# Nanobody substitutions against a Thermoproteaceae HIT-type domain

A small, cysteine-rich domain poses an awkward chemical problem: much of its surface is loop, with charged groups and exposed backbone interspersed among nonpolar side chains. A binder must cover that surface while compensating the polar groups it takes away from water. The target here is a HIT-type domain-containing protein from Thermoproteaceae, and the sequence may represent just one domain of it.

Target sequence: MVKCYVCGFEEAEYKCPRCGRWVCRHDWAGRHCAACEATLCRICGERFSISTCAKCGRPVCEKCSVRRGLIRICKFCLESSVY

Starting nanobody: EVQLLESGGGEVQPGGSLRLSCAASGFIFGLGQVSWYRQAPGKQREWVSTIFVGGTTTYAESVKGRFTISRDNAKNTLYLQMSSLRAEDTAVYYCAARDFSRLLLLLGGGRPSLYWGQGTLVTVKP

A model of the two together, with the target as the first chain:
């Protein structure tokens, strides 16, 4: 019996094409498992995030953020921060 | 220090409607997966509906077409709009949230933390 990677309680039914882990129907978001879906870029919704924005905490992909040393700032926060 | 507080439960006639709310503190719904569960007397807690981080919604077959999950990220509040209520919908309804912040910070492959509210009772009269 294979348990859902995300919840640990229910029988797994789907294999996530991104991470290869098995999840139950309740943790399957249609394209990826819930864990991988949580890492999608909040700005574009298309690419997976590589970090979170240091200002607002949004998970962001490379194209929707700018690196500042060891952190990233999302383009929404950059546009809001005129300074 | 995550707190989830449900409200909006009560008594309703069959075919009636109710809107449940779940207010969160110490947790950002826009970074998490949020769900409704319910538990009828003498039964196991059952999944009702989920809204994923990206906005996708899913429903248990028994409530599909009658219940709508939604959230307001500005108010950090989760909702469940229930309509066409039936006697079998009588239960304590729980808000649940899965905190993916550890995974998003790349701290390892640990399971997302799961938090529960205290529940709100919905009674559909016979």
């Amino acid at each position: 019996m294979v348990k859902c990677y995300v919840c640990g309680f229910e029988e797994a039914e789907y294999k996530c094409p991104r991470c290869g882990r098995w999840v139950c129907r309740h943790d399957w978001a249609g394209r990826h498992c819930a864990a991988c879906e949580a890492t999608l870029c909040r700005i574009c919704g298309e690419r997976f995030s590589i970090s979170t924005c240091a200002k607002c905490g949004r998970p962001v992909c490379e194209k929707c953020s700018v690196r500042r040393g060891l952190i990233r700032i999302c383009k929404f926060c950059l546009e809001s921060s005129v300074y | 220090e995550v707190q989830l507080l449900e409200s909006g439960g009560g008594e309703v006639q069959p075919g009636g409607s109710l809107r449940l709310s779940c207010a969160a503190s110490g947790f950002i719904f826009g970074l998490g997966q949020v769900s409704w569960y319910r538990q009828a007397p003498g039964k196991q807690r059952e999944w009702v509906s989920t809204i994923f981080v990206g906005g996708t919604t899913t429903y248990a077959e028994s409530v599909k077409g009658r219940f709508t999950i939604s959230r307001d990220n500005a108010k950090n509040t989760l909702y469940l709009q229930m309509s066409s209520l039936r006697a079998e919908d009588t239960a304590v309804y729980y808000c649940a949230a899965r905190d993916f912040s550890r995974l998003l910070l790349l701290l390892g492959g640990g399971r997302p933390s799961l938090y529960w509210g205290q529940g709100t009772l919905v009674t559909v009269k016979p």

All structures and binding changes described here are computed by a predictive model, and none is measured. Each candidate is made from, and compared with, the incumbent, the best design so far. Numbering is sequential along each chain, not by an antibody scheme, and residues belong to the nanobody unless marked as the target's.

## Candidate 1: F52->M, F100->V, L104->W and R111->P

One substitution falls in CDR2, at F52, and three in CDR3. The starting design cannot be placed reliably on the target, so the original residues have no assignable contacts. The candidate ranks worse and is set aside. It also lacks a dependable pose, leaving no structural explanation.

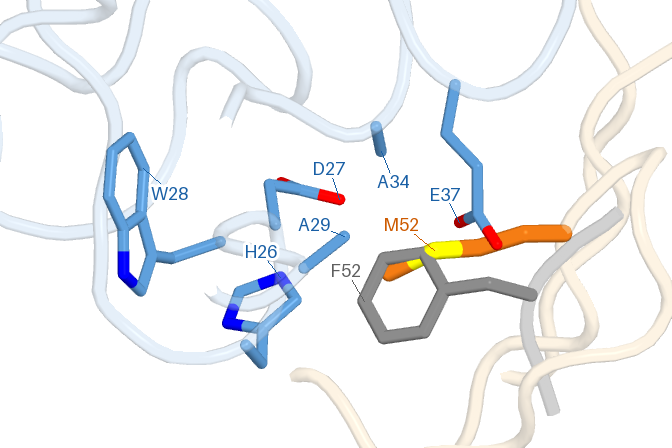
Close-up of F52->M, with the old side chain gray, the new one orange and target H26, D27, W28, A29, A34 and E37 blue. Each close-up shows one of several predicted models, with close polar atoms joined by dashes; the text counts only contacts that most of the models share.

## Candidate 2: G54->A

A methyl group is added to a CDR2 glycine whose contacts are likewise undefined. Predicted affinity increases greatly, and this candidate becomes the incumbent. A credible pose emerges, in which A54 rests against target E37 and R42 and hydrogen-bonds to that glutamate through its backbone. Alanine probably supplies some packing while restricting a flexible loop to a useful shape.

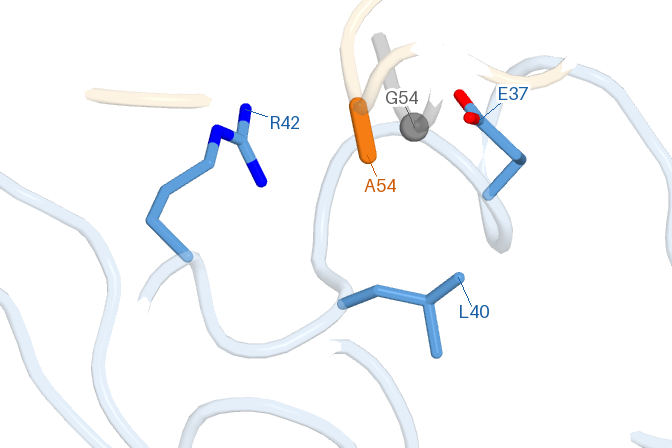
G54->A is shown with target E37, L40 and R42.

## Candidate 3: V53->A

V53 in CDR2 touches target A38 and makes a backbone hydrogen bond to target E37. Trimming it to alanine leaves predicted binding essentially unchanged, and valine stays. A53 still reaches target A38, but its hydrogen bond disappears and T56 loses contacts with target A29 and E37. New packing of L104 against target T39 and P59 may compensate.

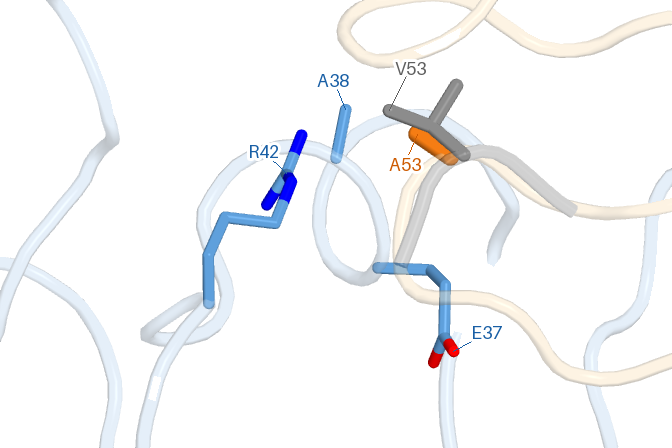
V53->A is shown with target E37, A38 and R42.

## Candidate 4: F52->Y

In the incumbent, F52 of CDR2 nestles among target D27, W28, A29, A34 and E37. Adding a hydroxyl to its ring is predicted to impair binding severely, and the substitution is rejected. The model no longer settles on a binding mode. The ring's surroundings may offer too little room, or no suitable partner, for a polar tip.

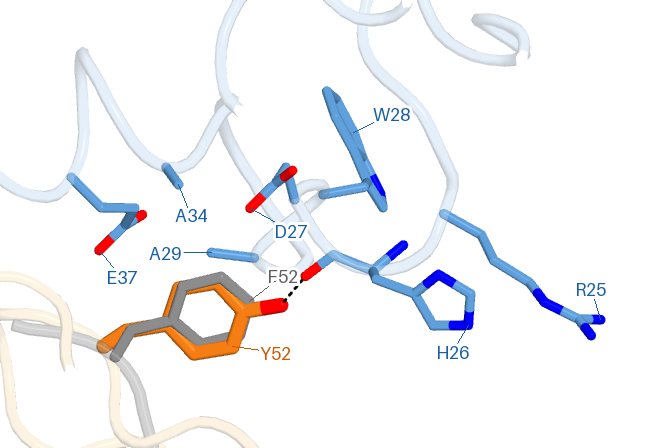
F52->Y appears beside target residues R25 to A29, A34 and E37.

## Candidate 5: F52->W, F100->A, L103->V and L106->Y

The same CDR2 ring is enlarged alongside three CDR3 substitutions. Beforehand, F100 touches target V6, A34 and A35, L103 touches target A35, and L106 has no consistent partner. The combination ranks worse, so the incumbent stands.

W52 keeps the phenylalanine's neighbors, but the pose moves: A100 meets target A38, V103 meets target T39, and Y106 remains unengaged. Q33 trades its hydrogen bond with target D27 for bonds to target A34 and E37. Lost CDR3 packing could contribute, although no single substitution can be blamed.

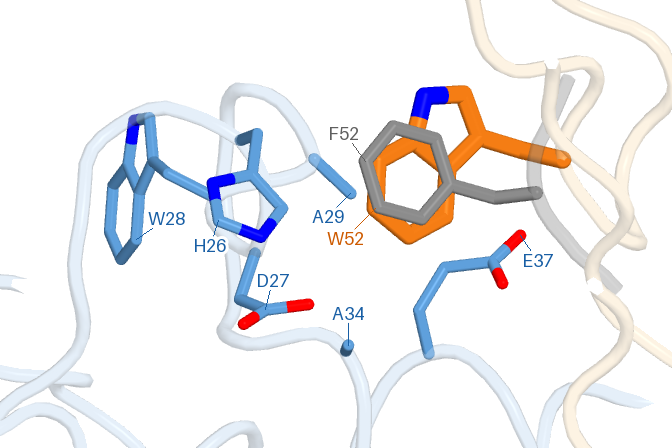
F52->W is shown with target residues H26 to A29, A34 and E37.

## Candidate 6: G55->H

Histidine replaces G55, a CDR2 residue whose backbone hydrogen-bonds to target E37. Predicted affinity decreases sharply, and glycine is retained. No trustworthy complex is obtained. The turn may require backbone angles that favor glycine, or may lack space for an imidazole ring.

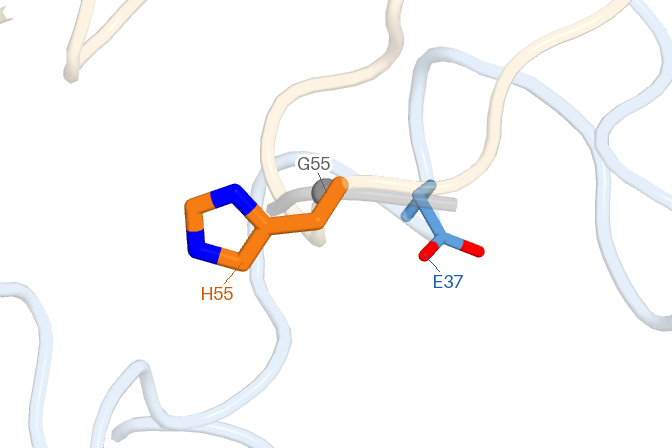
G55->H is shown with target E37.

## Candidate 7: F52->R

A flexible, positively charged side chain replaces the ring lying among target D27, W28, A29, A34 and E37. This candidate ranks worse and is dropped. R52 hydrogen-bonds to the backbone of target H26 and W28 and touches target A29, but forms no salt bridge with either nearby acid. The nanobody shifts, gaining contacts elsewhere while V53 and A54 lose their backbone bonds to target E37. The new interactions apparently cannot replace the ring's packing and the CDR2 bonds.

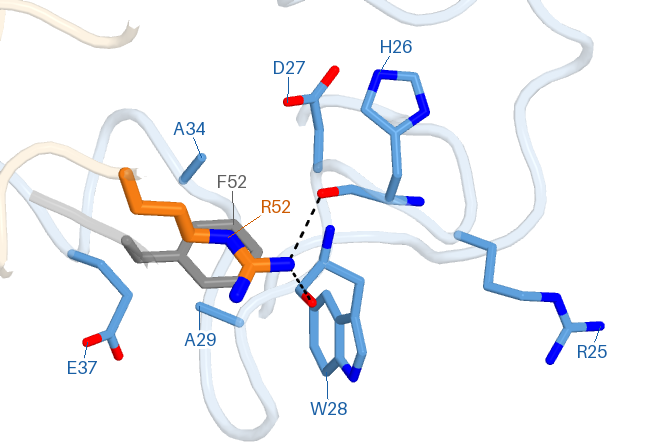
F52->R appears beside target residues R25 to A29, A34 and E37.

## Candidate 8: G30->S, Q33->K, L106->F and G108->L

Of these residues, only Q33 in CDR1 has a stable partner, hydrogen-bonding to target D27. G30 in CDR1 and L106 and G108 in CDR3 have none. Together the substitutions are predicted to improve binding, and all four enter the incumbent.

K33 forms a salt bridge with target D27 and a hydrogen bond to the backbone of target H26. F106 lies against target Y5, V6 and A35, while L104 leaves target A38. S30 and L108 make no lasting contact. The charge pair is a plausible source of the gain, but this candidate does not isolate it.

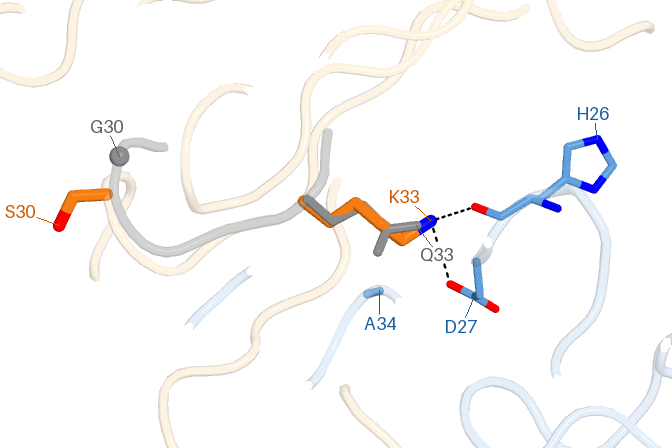
Q33->K and G30->S are shown with target H26, D27 and A34.

## Candidate 9: A54->N

Asparagine replaces the CDR2 alanine that touches target E37 and R42 and bonds to the former through its backbone. The result ranks far worse and has no reliable placement, so alanine stays. Taken with the glycine comparison, this suggests that a methyl group fits here, whereas a larger, polar amide is hard to accommodate.

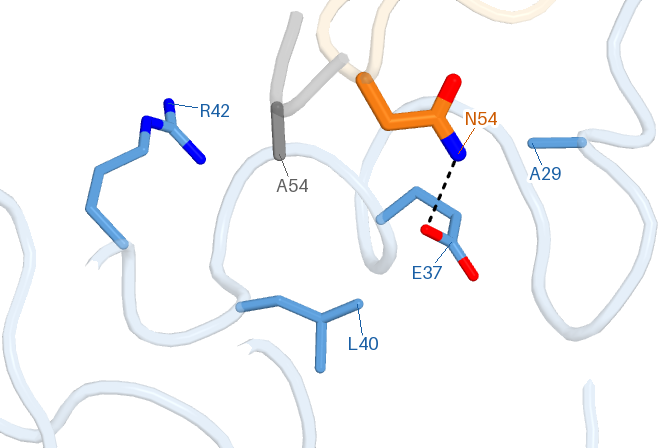
A54->N is shown with target A29, E37, L40 and R42.

## Candidate 10: F106->L

F106 in CDR3, which contacts target Y5, V6 and A35, reverts to leucine. Predicted affinity increases, and the reversion is carried forward. L106 now touches target Y5 and V6 and makes a backbone hydrogen bond to that tyrosine, while L103 regains target A35. The smaller side chain may let the loop settle closer. The gain in candidate 8 therefore needs only its other three substitutions, though their separate shares remain unknown.

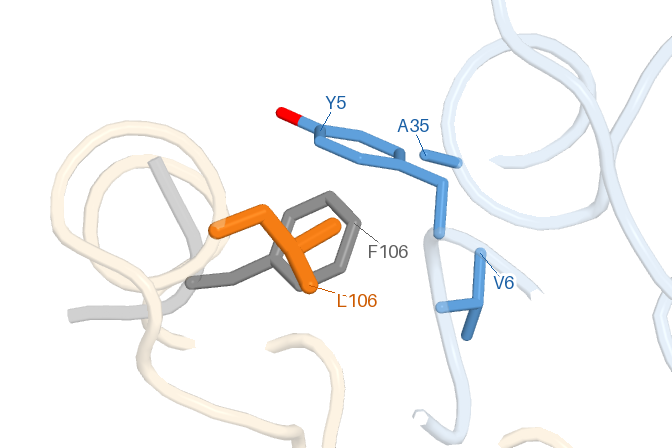
F106->L is shown with target Y5, V6 and A35.

## Candidate 11: G32->S

G32 in CDR1, which has no persistent contact with the target, becomes serine. The candidate ranks about level with the incumbent and is not adopted. Serine finds no partner either, consistent with a position outside the interface that tolerates a small side chain.

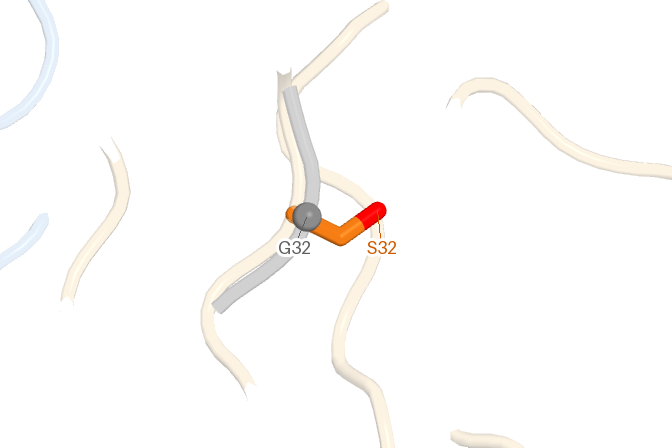
G32->S is shown with no target residue near enough to draw.

## Candidate 12: F52->I

Isoleucine puts a branched aliphatic group where the CDR2 ring meets target D27, W28, A29, A34 and E37. A large decrease in predicted affinity follows, and F52 is kept. The pose becomes uncertain. Hydrophobicity alone seems insufficient, and the tyrosine and arginine results also point to a need for a flat, wholly nonpolar ring.

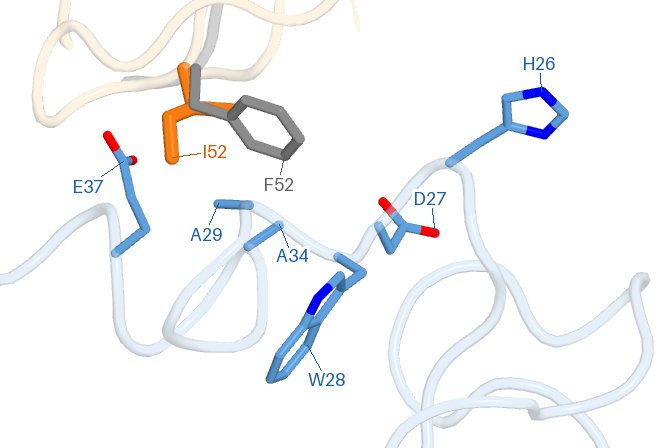
F52->I is overlaid on the incumbent's pose, with target residues H26 to A29, A34 and E37.

## Candidate 13: F100->W

F100 in CDR3 covers the small nonpolar side chains of target V6, A34 and A35. Replacing it with tryptophan is predicted to impair binding, and the incumbent remains. W100 reaches the same residues, but L103 loses target A35. The larger ring may crowd its neighbor without finding new partners.

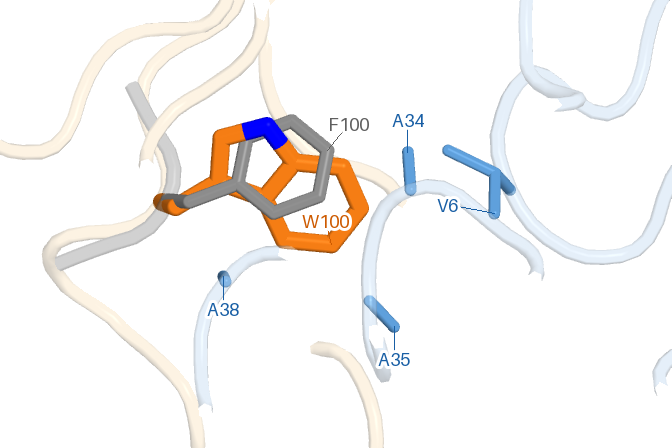
F100->W is shown with target V6, A34, A35 and A38.

## Candidate 14: F100->D

Aspartate replaces the same ring over target V6, A34 and A35. Predicted affinity decreases, so phenylalanine stays. D100 makes no sustained contact, and packing is also lost between L106 and target Y5, R111 and target C7, and P112 and target V6. A new salt bridge from R98 to target D27 does not make up the difference. A short, charged side chain probably suits this nonpolar patch poorly and loosens the surrounding loop.

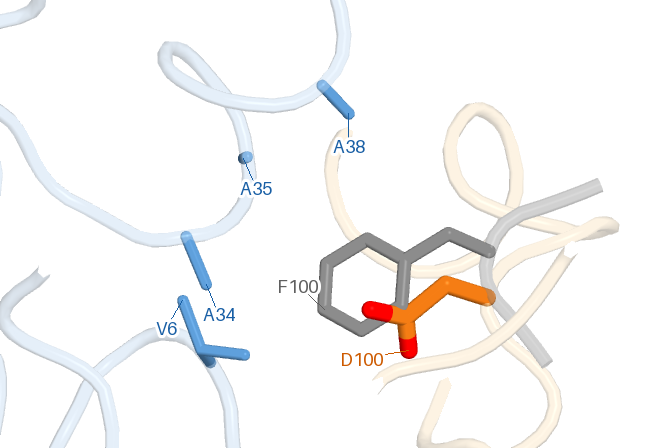
F100->D is shown with target V6, A34, A35 and A38.

## Candidate 15: T56->V, F100->H, L106->F and R111->Y

In CDR2, T56 touches target A29 and E37, bonding to the glutamate through both backbone and side chain. In CDR3, F100 covers its nonpolar patch, L106 engages target Y5 and V6, and R111 lies along target C7 and G8. With all four replaced, the candidate ranks far worse and is discarded. It yields no convincing pose. Candidate 10 already favors leucine over phenylalanine at 106, but the loss cannot be apportioned.

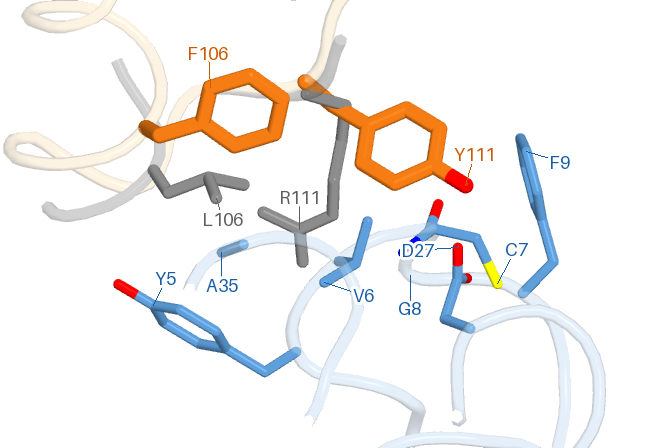
R111->Y and L106->F are overlaid on the incumbent's pose, with target residues Y5 to F9, D27 and A35.

## Candidate 16: T56->Y

Tyrosine replaces the CDR2 threonine that sits against target A29 and E37 and hydrogen-bonds to the latter. Predicted binding is about the same, and threonine is retained. Y56 preserves the packing and backbone bond, loses the side-chain bond and reaches target G30. Either the threonine hydroxyl matters little or the added packing offsets its loss.

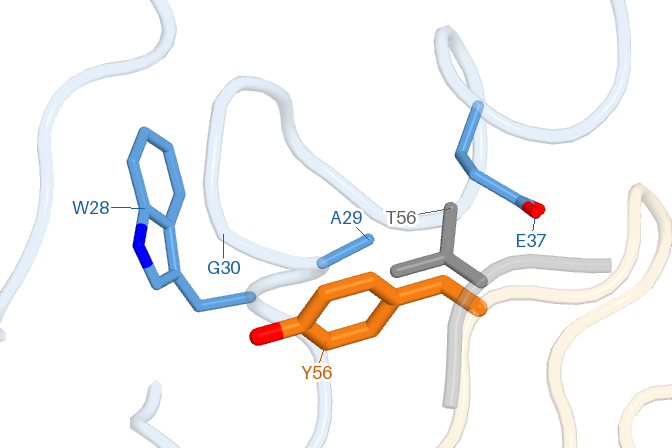
T56->Y is shown with target W28, A29, G30 and E37.

## The resulting design: G30->S, Q33->K, G54->A and G108->L

Candidate 10 is the best design overall. It ranks far better than the starting nanobody, and its interface is predicted with moderate confidence.

Final sequence: EVQLLESGGGEVQPGGSLRLSCAASGFIFSLGKVSWYRQAPGKQREWVSTIFVAGTTTYAESVKGRFTISRDNAKNTLYLQMSSLRAEDTAVYYCAARDFSRLLLLLLGGRPSLYWGQGTLVTVKP

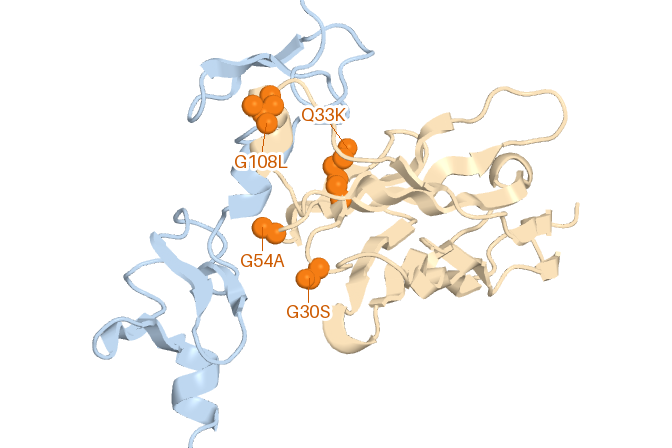
The whole complex shows the target in pale blue and the nanobody in pale orange, with side chains that differ from the start as orange spheres.

The predictions favor a binder whose CDR2 backbone, from V53 to T56, hydrogen-bonds to target E37. Among the residues tried, this arrangement does best with phenylalanine at 52, alanine at 54 and glycine at 55. Its flanks are more permissive, accepting alanine at 53 or tyrosine at 56.

In CDR3, the predictions favor moderately sized nonpolar side chains: phenylalanine at 100 over target V6, A34 and A35, and leucine at 106 against target Y5 and V6, supported by L103, R111 and P112. Framework W47 touches target H26, and lysine at 33 complements target D27, although that substitution is favored only as part of a group.

The substitutions to avoid, by these predictions, are added polarity or loss of the ring at 52, bulkier polar residues at 54 and 55, a charged or oversized replacement such as aspartate or tryptophan at 100, and phenylalanine at 106.